The nanobody in this work covered a mostly helical surface of the divalent-cation tolerance protein CutA from Planctomycetia, where alanines and aromatic residues lay among charged side chains. Every structure and every effect on binding was computed, and nothing was measured at the bench.

Target sequence: MTEAIQIVTTVADQQEAERIADFLVSQRLAACVQIGGPVTSLFRWEGKLDMAREWQLTIKTHASRYAEVEAAIRRIHTYDEPEILALPILAGSEGYLRWLAESVDAAV

Starting nanobody: QVQLVESGGGLVRTGGSLRLSCAASGSLDDEYFFKWYRQAPGLQREWIATIGSNGLAIYASSVEGRFTGSRENEETVYLYLNNLEPEDTAVYYCEVAFLFTGEDYWGQGTQVTVSS

Folding the sequences together gives this model.
């Protein structure tokens, strides 16, 4: 059983994505952050269909770090209510999961 | 400088319950998080819960549904251990982890022993 999680957030600016990724990895709050994009986001806001170009961060970490990751993202993120979602990692290779936990100081 | 004192451990029978507490003293100037860990003899320390500043908690799958964390105030948190099993026997530790400085502080631990 693994406590590994993937956290997803989106930002409007590539430099913001890089700042978040750099902070999370350098502070050992995440083992790895992948920056993808640009993506086109479609959504309904205040009754209107809206569209934005965004950058997606995929954050590999341990569940023990979730609260710190959320707080860091909220502090750096320009949105008032950023998308921050944690998804459990159902399974992974043994060596990768061990590396992930060790990278954030979480023993398995 | 932060000092942490855990209390509330003891001997209980299988199916029993305990309430652990962790009291922090000192400077809580950075953004910080209370966490609970446990360590059984010969094993590595295991994270079991994080209690956020808003009082919401996140649990390890091994204890979810049986353990409940709560926050009394900015300096004190509880961990309610319910439906205890012999495998829950361990020293339970409280940690305060600071977000921006990266510092963390640990208590001395409180022993929980669950008998058959």
């Amino acid at each position: 059983m693994t406590e590994a999680i993937q956290i997803v957030t989106t930002v409007a600016d590539q430099q913001e994505a890089e700042r978040i990724a750099d902070f999370l990895v350098s502070q050992r709050l995440a083992a790895c952050v992948q920056i993808g994009g640009p993506v086109t986001s479609l959504f309904r806001w205040e009754g209107k269909l809206d569209m934005a170009r965004e950058w997606q961060l995929t954050i590999k970490t341990h569940a023990s770090r979730y609260a710190e990751v959320e707080a860091a993202i909220r502090r750096i993120h320009t949105y008032d209510e950023p998308e921050i979602l944690a998804l459990p990692i159902l399974a992974g290779s043994e060596g990768y999961l061990r590396w992930l936990a060790e990278s954030v100081d979480a023993a398995v | 400088q932060v000092q942490l004192v855990e209390s509330g451990g003891g001997l209980v029978r299988t199916g029993g319950s305990l309430r652990l507490s962790c009291a922090a003293s000192g400077s809580l100037d950075d953004e910080y998080f209370f966490k609970w860990y446990r360590q059984a003899p010969g094993l590595q320390r295991e994270w079991i819960a994080t209690i956020g500043s808003n009082g919401l908690a996140i649990y390890a799958s091994s204890v979810e549904g049986r353990f409940t964390g709560s926050r009394e105030n900015e300096e004190t948190v509880y961990l309610y251990l319910n439906n205890l099993e012999p495998e829950d026997t361990a020293v339970y530790y409280c940690e305060v982890a600071f977000l921006f400085t990266g510092e963390d502080y640990w208590g001395q631990g409180t022993q929980v022993t669950v008998s058959s």

Residues were numbered sequentially along each chain, not by an antibody scheme. At the start, the nanobody's CDR1 reached the target helix spanning Ala63 to Arg75. Binder Glu31 formed a salt bridge with target Arg75, binder Lys35 formed another with Glu68, and binder Phe33 rested on Ala67, Glu68 and Ala71. Each design was made from the best one so far, the baseline, and compared with it. All changes were in the binder.

Phe100 to Trp, in CDR3, was predicted to be advantageous. Both rings lay against target Phe23 and Arg75, so the gain came without new partners. The broader indole may have better covered the neighboring aromatic ring and the flat end of the arginine. This design became the baseline.

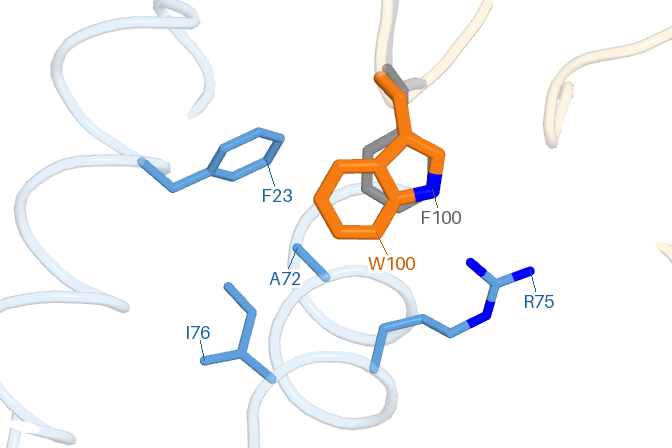
Phe100 to Trp beside target Phe23, Ala72, Arg75 and Ile76, with the old side chain gray, the new one orange and target residues blue. Each close-up shows one of several predicted models, with close polar atoms joined by dashes; the description keeps to bonds found in a majority of the models.

With Gly52 to Ser and Leu56 to Arg, both in CDR2, predicted affinity increased. Neither original residue had held a steady contact. Ser52 grazed target Ala67 and Arg56 formed a salt bridge with target Glu70, while binder Phe33 lost its contact with Ala71. The new charge pair was a plausible contributor, but the changes were not separated. Both were carried forward.

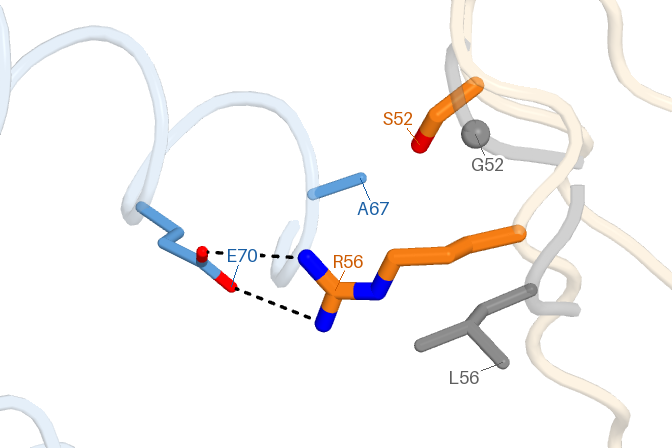
Leu56 to Arg and Gly52 to Ser, with target Ala67 and Glu70.

Phe33 to Tyr, in CDR1, was computed to be strongly unfavorable. The ring still lay on target Ala67 and Glu68 and gained a hydrogen bond to the Ala67 backbone, so the contacts did not explain the loss. Possibly the hydroxyl cost more to bury than the bond repaid. Phe33 stayed.

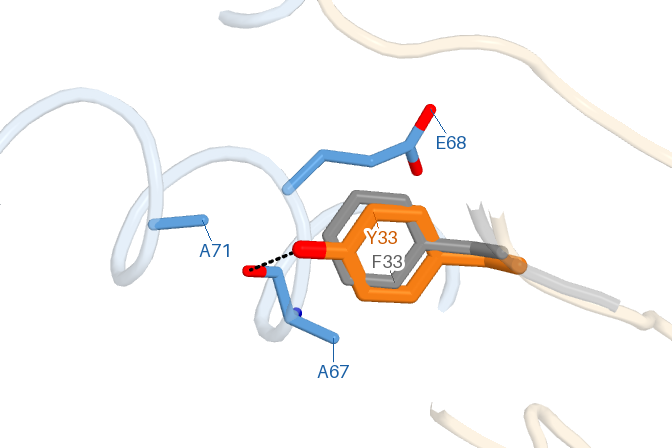
Phe33 to Tyr, with target Ala67, Glu68 and Ala71.

Ala97 to Val together with Gly102 to Leu, in CDR3, was expected to reduce affinity sharply. Val97 brushed target Arg65 as well as Glu68, and Leu102 settled against target Gln27, which the glycine had only grazed. Added nonpolar bulk may have suited these polar neighbors poorly, or the loop may have needed glycine's flexibility. Neither was kept.

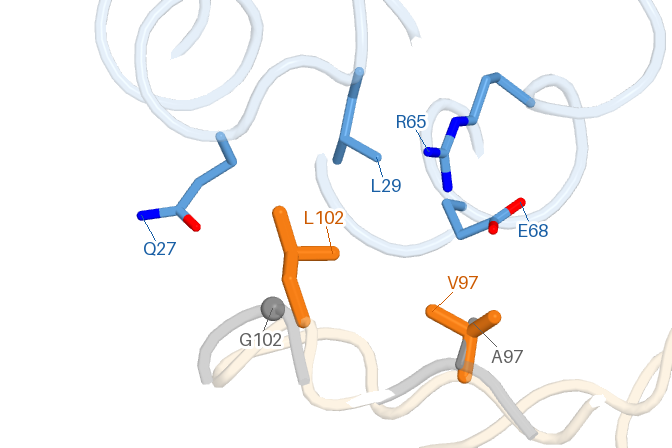
Gly102 to Leu and Ala97 to Val, with target Gln27, Leu29, Arg65 and Glu68.

Combining Phe33 to Met with Arg56 to Phe was predicted to be severely damaging. The nanobody could not be placed reliably, leaving the new contacts unknown. The discarded pair had removed both the ring over target Ala67 and the charge facing Glu70.

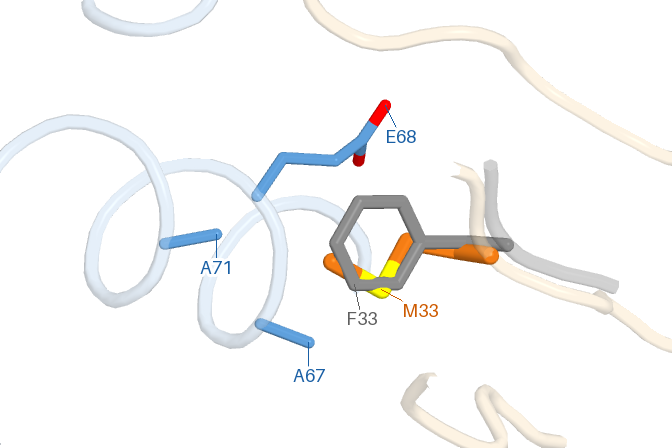
Phe33 to Met, with target Ala67, Glu68 and Ala71.

For Ile58 to Val in CDR2 with Leu99 to Val in CDR3, predicted affinity fell steeply, and the binding geometry was uncertain. In the baseline, Ile58 had lain against target Tyr66, and Leu99 against Glu68, Ala71 and Ala72. The shorter valines may have fallen short of those surfaces, and both were dropped.

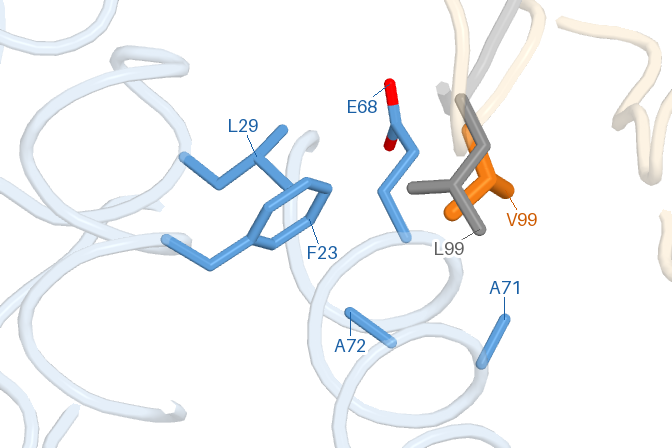
Leu99 to Val, with target Phe23, Leu29, Glu68, Ala71 and Ala72.

Ile58 to Leu with Leu99 to Lys was computed to be highly unfavorable, again without a dependable model of the complex. Lysine would have brought a charge to the nonpolar patch at target Ala71 and Ala72, though the altered branching beside Tyr66 could also have mattered. The baseline stood.

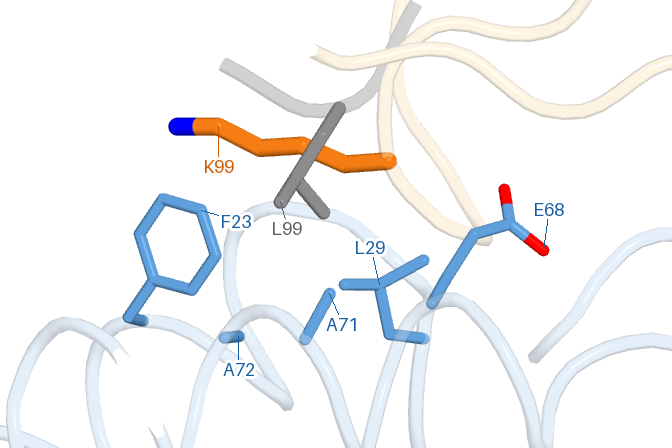
Leu99 to Lys, overlaid on the earlier design's pose, with target Phe23, Leu29, Glu68, Ala71 and Ala72.

Phe33 to Trp with Gly102 to Ser was expected to reduce affinity greatly. No trustworthy arrangement emerged, so the effects of a larger ring over target Ala67 and a less flexible loop near Gln27 could not be told apart. The pair was set aside.

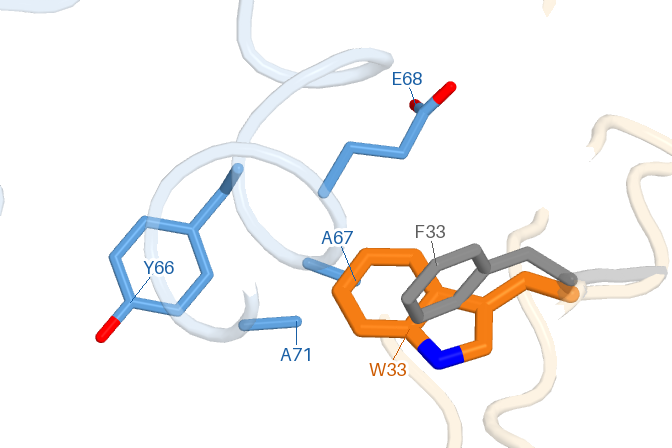
Phe33 to Trp, overlaid on the earlier design's pose, with target Tyr66, Ala67, Glu68 and Ala71.

Arg56 to Lys with Ala97 to Arg was predicted to be very damaging. Lys56 did not maintain the bridge to target Glu70. Arg97 reached much farther than alanine, hydrogen bonding to the target's Gln27 backbone and pairing with its Asp105, while binder Phe33 regained Ala71. However, Arg97 also pressed against target Arg65, and that repulsion may have outweighed the additions. Neither change was retained.

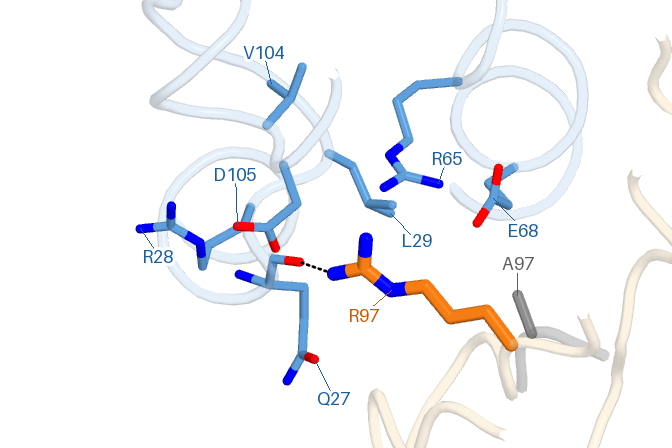
Ala97 to Arg, with target Gln27, Arg28, Leu29, Arg65, Glu68, Val104 and Asp105.

Predicted affinity decreased heavily with Phe33 to Ile and Ile58 to Thr. Ile33 kept the contacts with target Ala67 and Glu68, but the smaller, more polar Thr58 lost hold of Tyr66. Either that gap or the missing flat ring could have been responsible, and the baseline was unchanged.

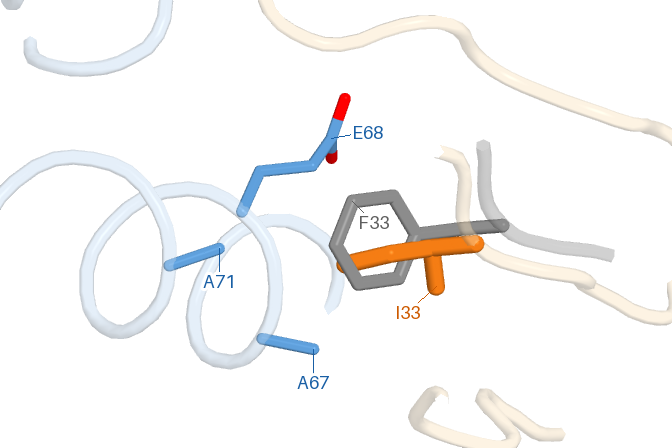
Phe33 to Ile, with target Ala67, Glu68 and Ala71.

Asn54 to Asp in CDR2, with Ala97 to His, was expected to enhance affinity. Position 54 made no steady target contact before or after. His97 lay against target Glu68, which alanine had only skimmed, and binder Leu99 added a contact with Phe23. This design alone could not apportion the credit, and both changes entered the baseline.

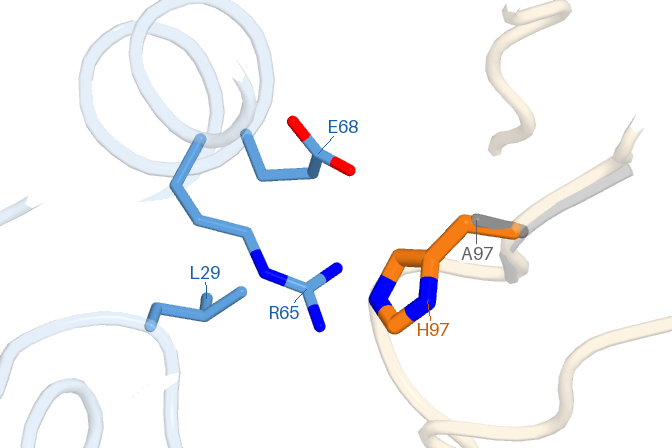
Ala97 to His, with target Leu29, Arg65 and Glu68.

Phe33 to Trp, now on its own, was computed to be unfavorable. The indole covered target Ala67, Glu68 and Ala71, as phenylalanine did in this baseline, but binder Arg56 lost its bridge to Glu70. The larger ring may have shifted the neighboring CDR2, and it was not adopted.

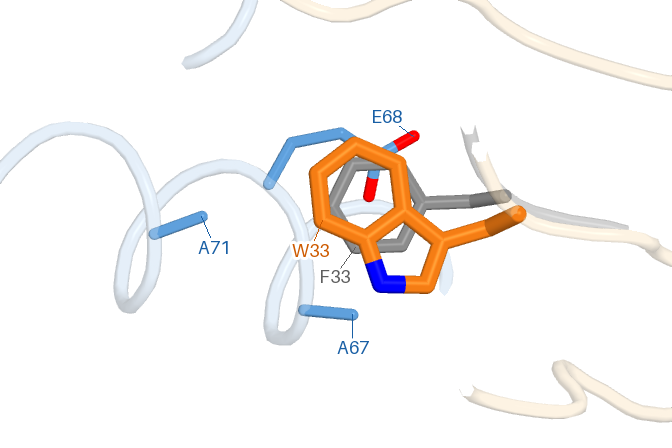
Phe33 to Trp, with target Ala67, Glu68 and Ala71.

Lys35 to Glu in CDR1, with Thr101 to Ile in CDR3, was predicted to be deeply damaging, and the nanobody's placement became unreliable. Despite lying near target Arg65, Lys35 had paired with Glu68 and hydrogen bonded to the Ser64 backbone, whereas Thr101 had merely grazed Gln27. Putting an acid opposite Glu68 was the likelier cause, though it was not isolated. Both changes were dropped.

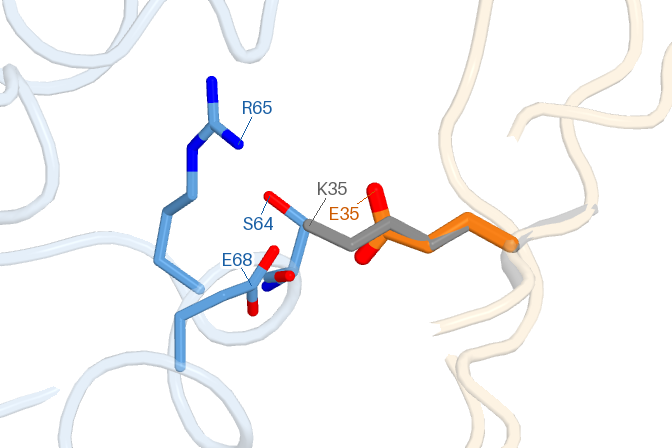
Lys35 to Glu, overlaid on the earlier design's pose, with target Ser64, Arg65 and Glu68.

After Leu99 to Arg alone, predicted affinity decreased drastically, with no credible binding geometry. Leucine had filled the space among target Phe23, Glu68, Ala71 and Ala72. Even with a glutamate nearby, this largely nonpolar site appeared unsuited to a long, charged side chain. Leu99 stayed.

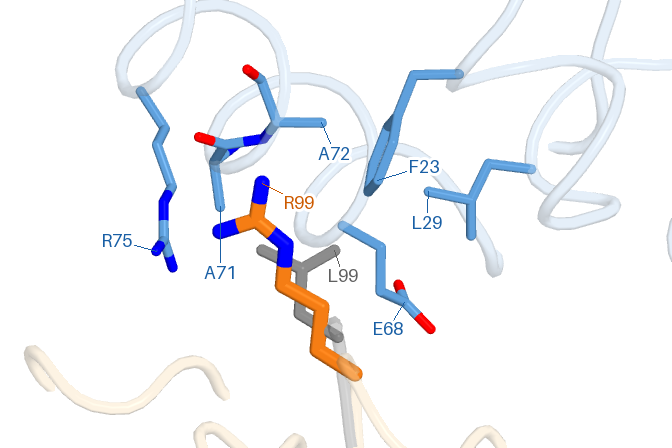
Leu99 to Arg, with target Phe23, Leu29, Glu68, Ala71, Ala72 and Arg75.

Leu99 to Met with Thr101 to Asn was expected to reduce affinity. Methionine kept target Glu68, Ala71 and Ala72 but missed Phe23, and Asn101 gave up the faint contact with Gln27. An unbranched chain may have filled the site less well. The pair was not carried forward.

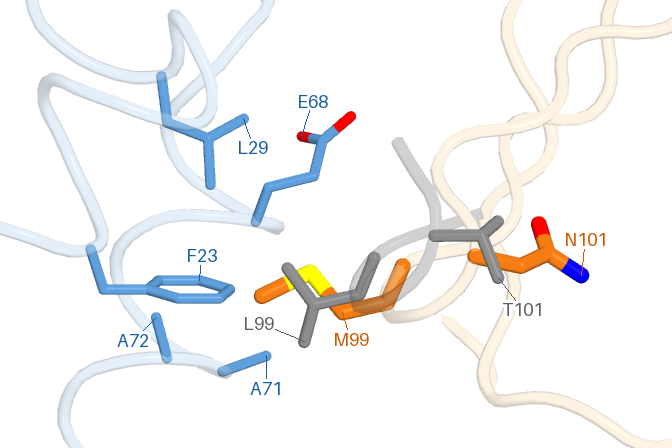
Leu99 to Met and Thr101 to Asn, with target Phe23, Leu29, Glu68, Ala71 and Ala72.

Arg56 to Lys with Thr101 to Tyr was predicted to be tolerated, leaving affinity about level. Neither new residue touched the target steadily, and the contact with target Ala72 passed from binder Leu99 to Trp100. The Glu70 bridge therefore seemed dispensable here, unless something compensated for it. This also pointed to Arg97 as the likelier problem in the earlier Lys56 design. The baseline remained.

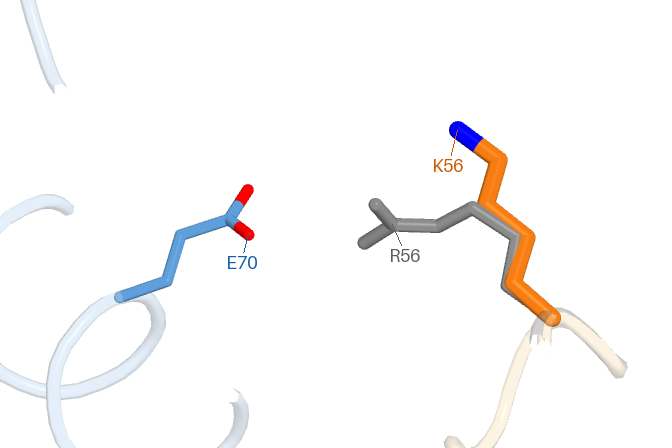
Arg56 to Lys, with target Glu70.

Ile58 to Arg with Leu99 to Phe was computed to be unfavorable. Arg58 still lay along target Tyr66, while Phe99 kept Phe23, Ala71 and Ala72 but lost Glu68. A rigid ring may have fitted less closely than leucine, or arginine may have been a poorer partner for the tyrosine. Neither was kept.

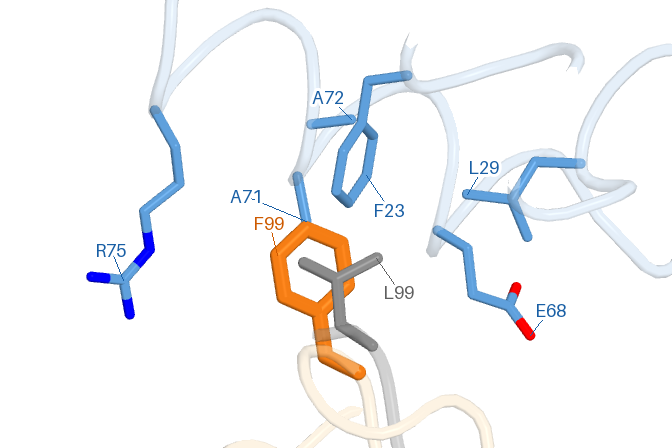
Leu99 to Phe, with target Phe23, Leu29, Glu68, Ala71, Ala72 and Arg75.

Reverting His97 to Ala was computed to be roughly neutral. Contact with target Glu68 became faint again, and binder Trp100 gained a backbone hydrogen bond to Gln27. Since this design retained Asp54, that change probably accounted for much of the earlier gain, although no direct contact explained why. His97 stayed in the baseline.

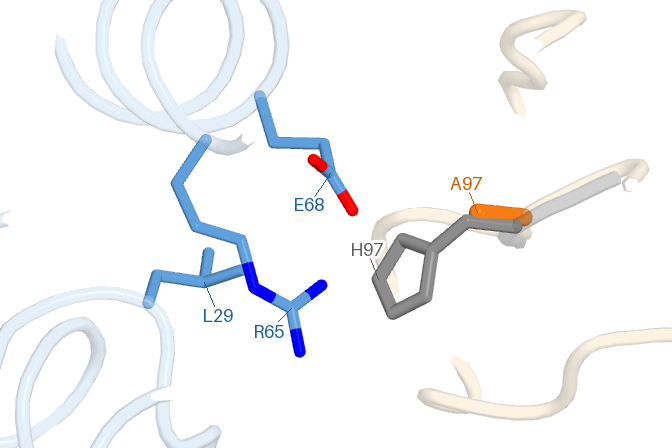
His97 to Ala, with target Leu29, Arg65 and Glu68.

Leu99 to Trp was predicted to be damaging. The indole kept all of leucine's partners and added target Arg75, while binder His97 gained a hydrogen bond to Glu68. These additions did not account for the decline, which may have reflected crowding beside binder Trp100. Leucine was retained.

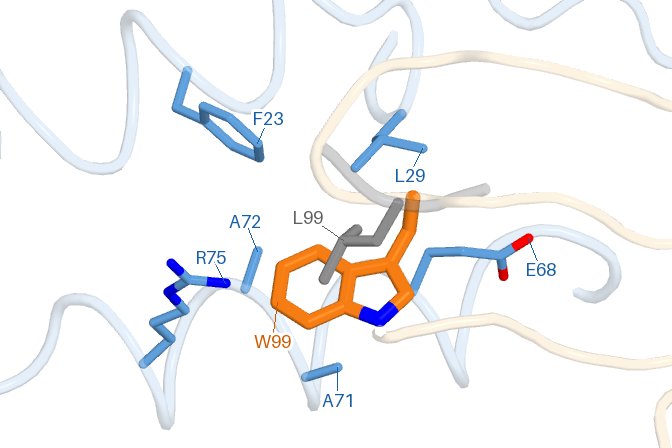
Leu99 to Trp, with target Phe23, Leu29, Glu68, Ala71, Ala72 and Arg75.

The best design overall carried Gly52 to Ser, Asn54 to Asp, Leu56 to Arg, Ala97 to His and Phe100 to Trp. Its predicted affinity was far above that of the starting nanobody, and its interface was modelled with moderate confidence.

Final nanobody: QVQLVESGGGLVRTGGSLRLSCAASGSLDDEYFFKWYRQAPGLQREWIATISSDGRAIYASSVEGRFTGSRENEETVYLYLNNLEPEDTAVYYCEVHFLWTGEDYWGQGTQVTVSS

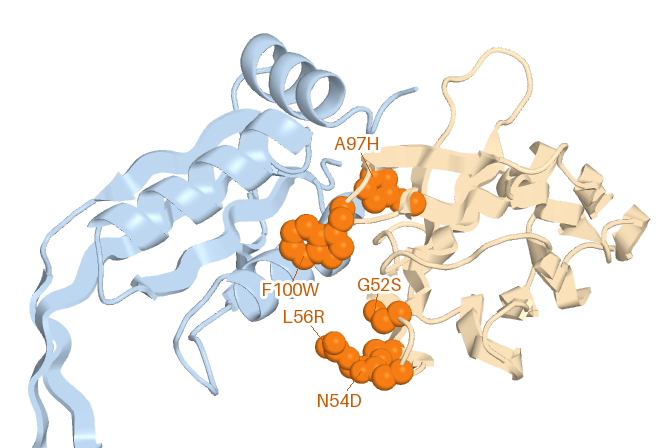
The whole final complex, with the target pale blue, the binder pale orange and side chains that differ from the start as orange spheres.

Taken together, the predictions favored closely fitting nonpolar side chains on this target: binder Phe33 over target Ala67, Glu68 and Ala71, Leu99 among Phe23, Ala71 and Ala72, and Trp100 against Phe23 and Arg75. They also supported keeping Ile58 on Tyr66 and Lys35 opposite Glu68, although these were only changed in pairs. Binder Glu31 on target Arg75, and framework Trp47 and Ser61 on His62 to Ser64 and Glu3 respectively, persisted but were never varied. Asp54 appeared helpful, Arg56 opposite Glu70 looked optional, and position 97 accepted alanine or histidine.

The predictions argued against a hydroxyl or larger ring at position 33, and against positive charge or extra bulk at 99. Less directly, they disfavored an acid at 35, arginine at 97 and replacing Gly102. Extra contacts often accompanied weaker predicted binding, so matching the size and charge of each site appeared to matter more than touching more of CutA.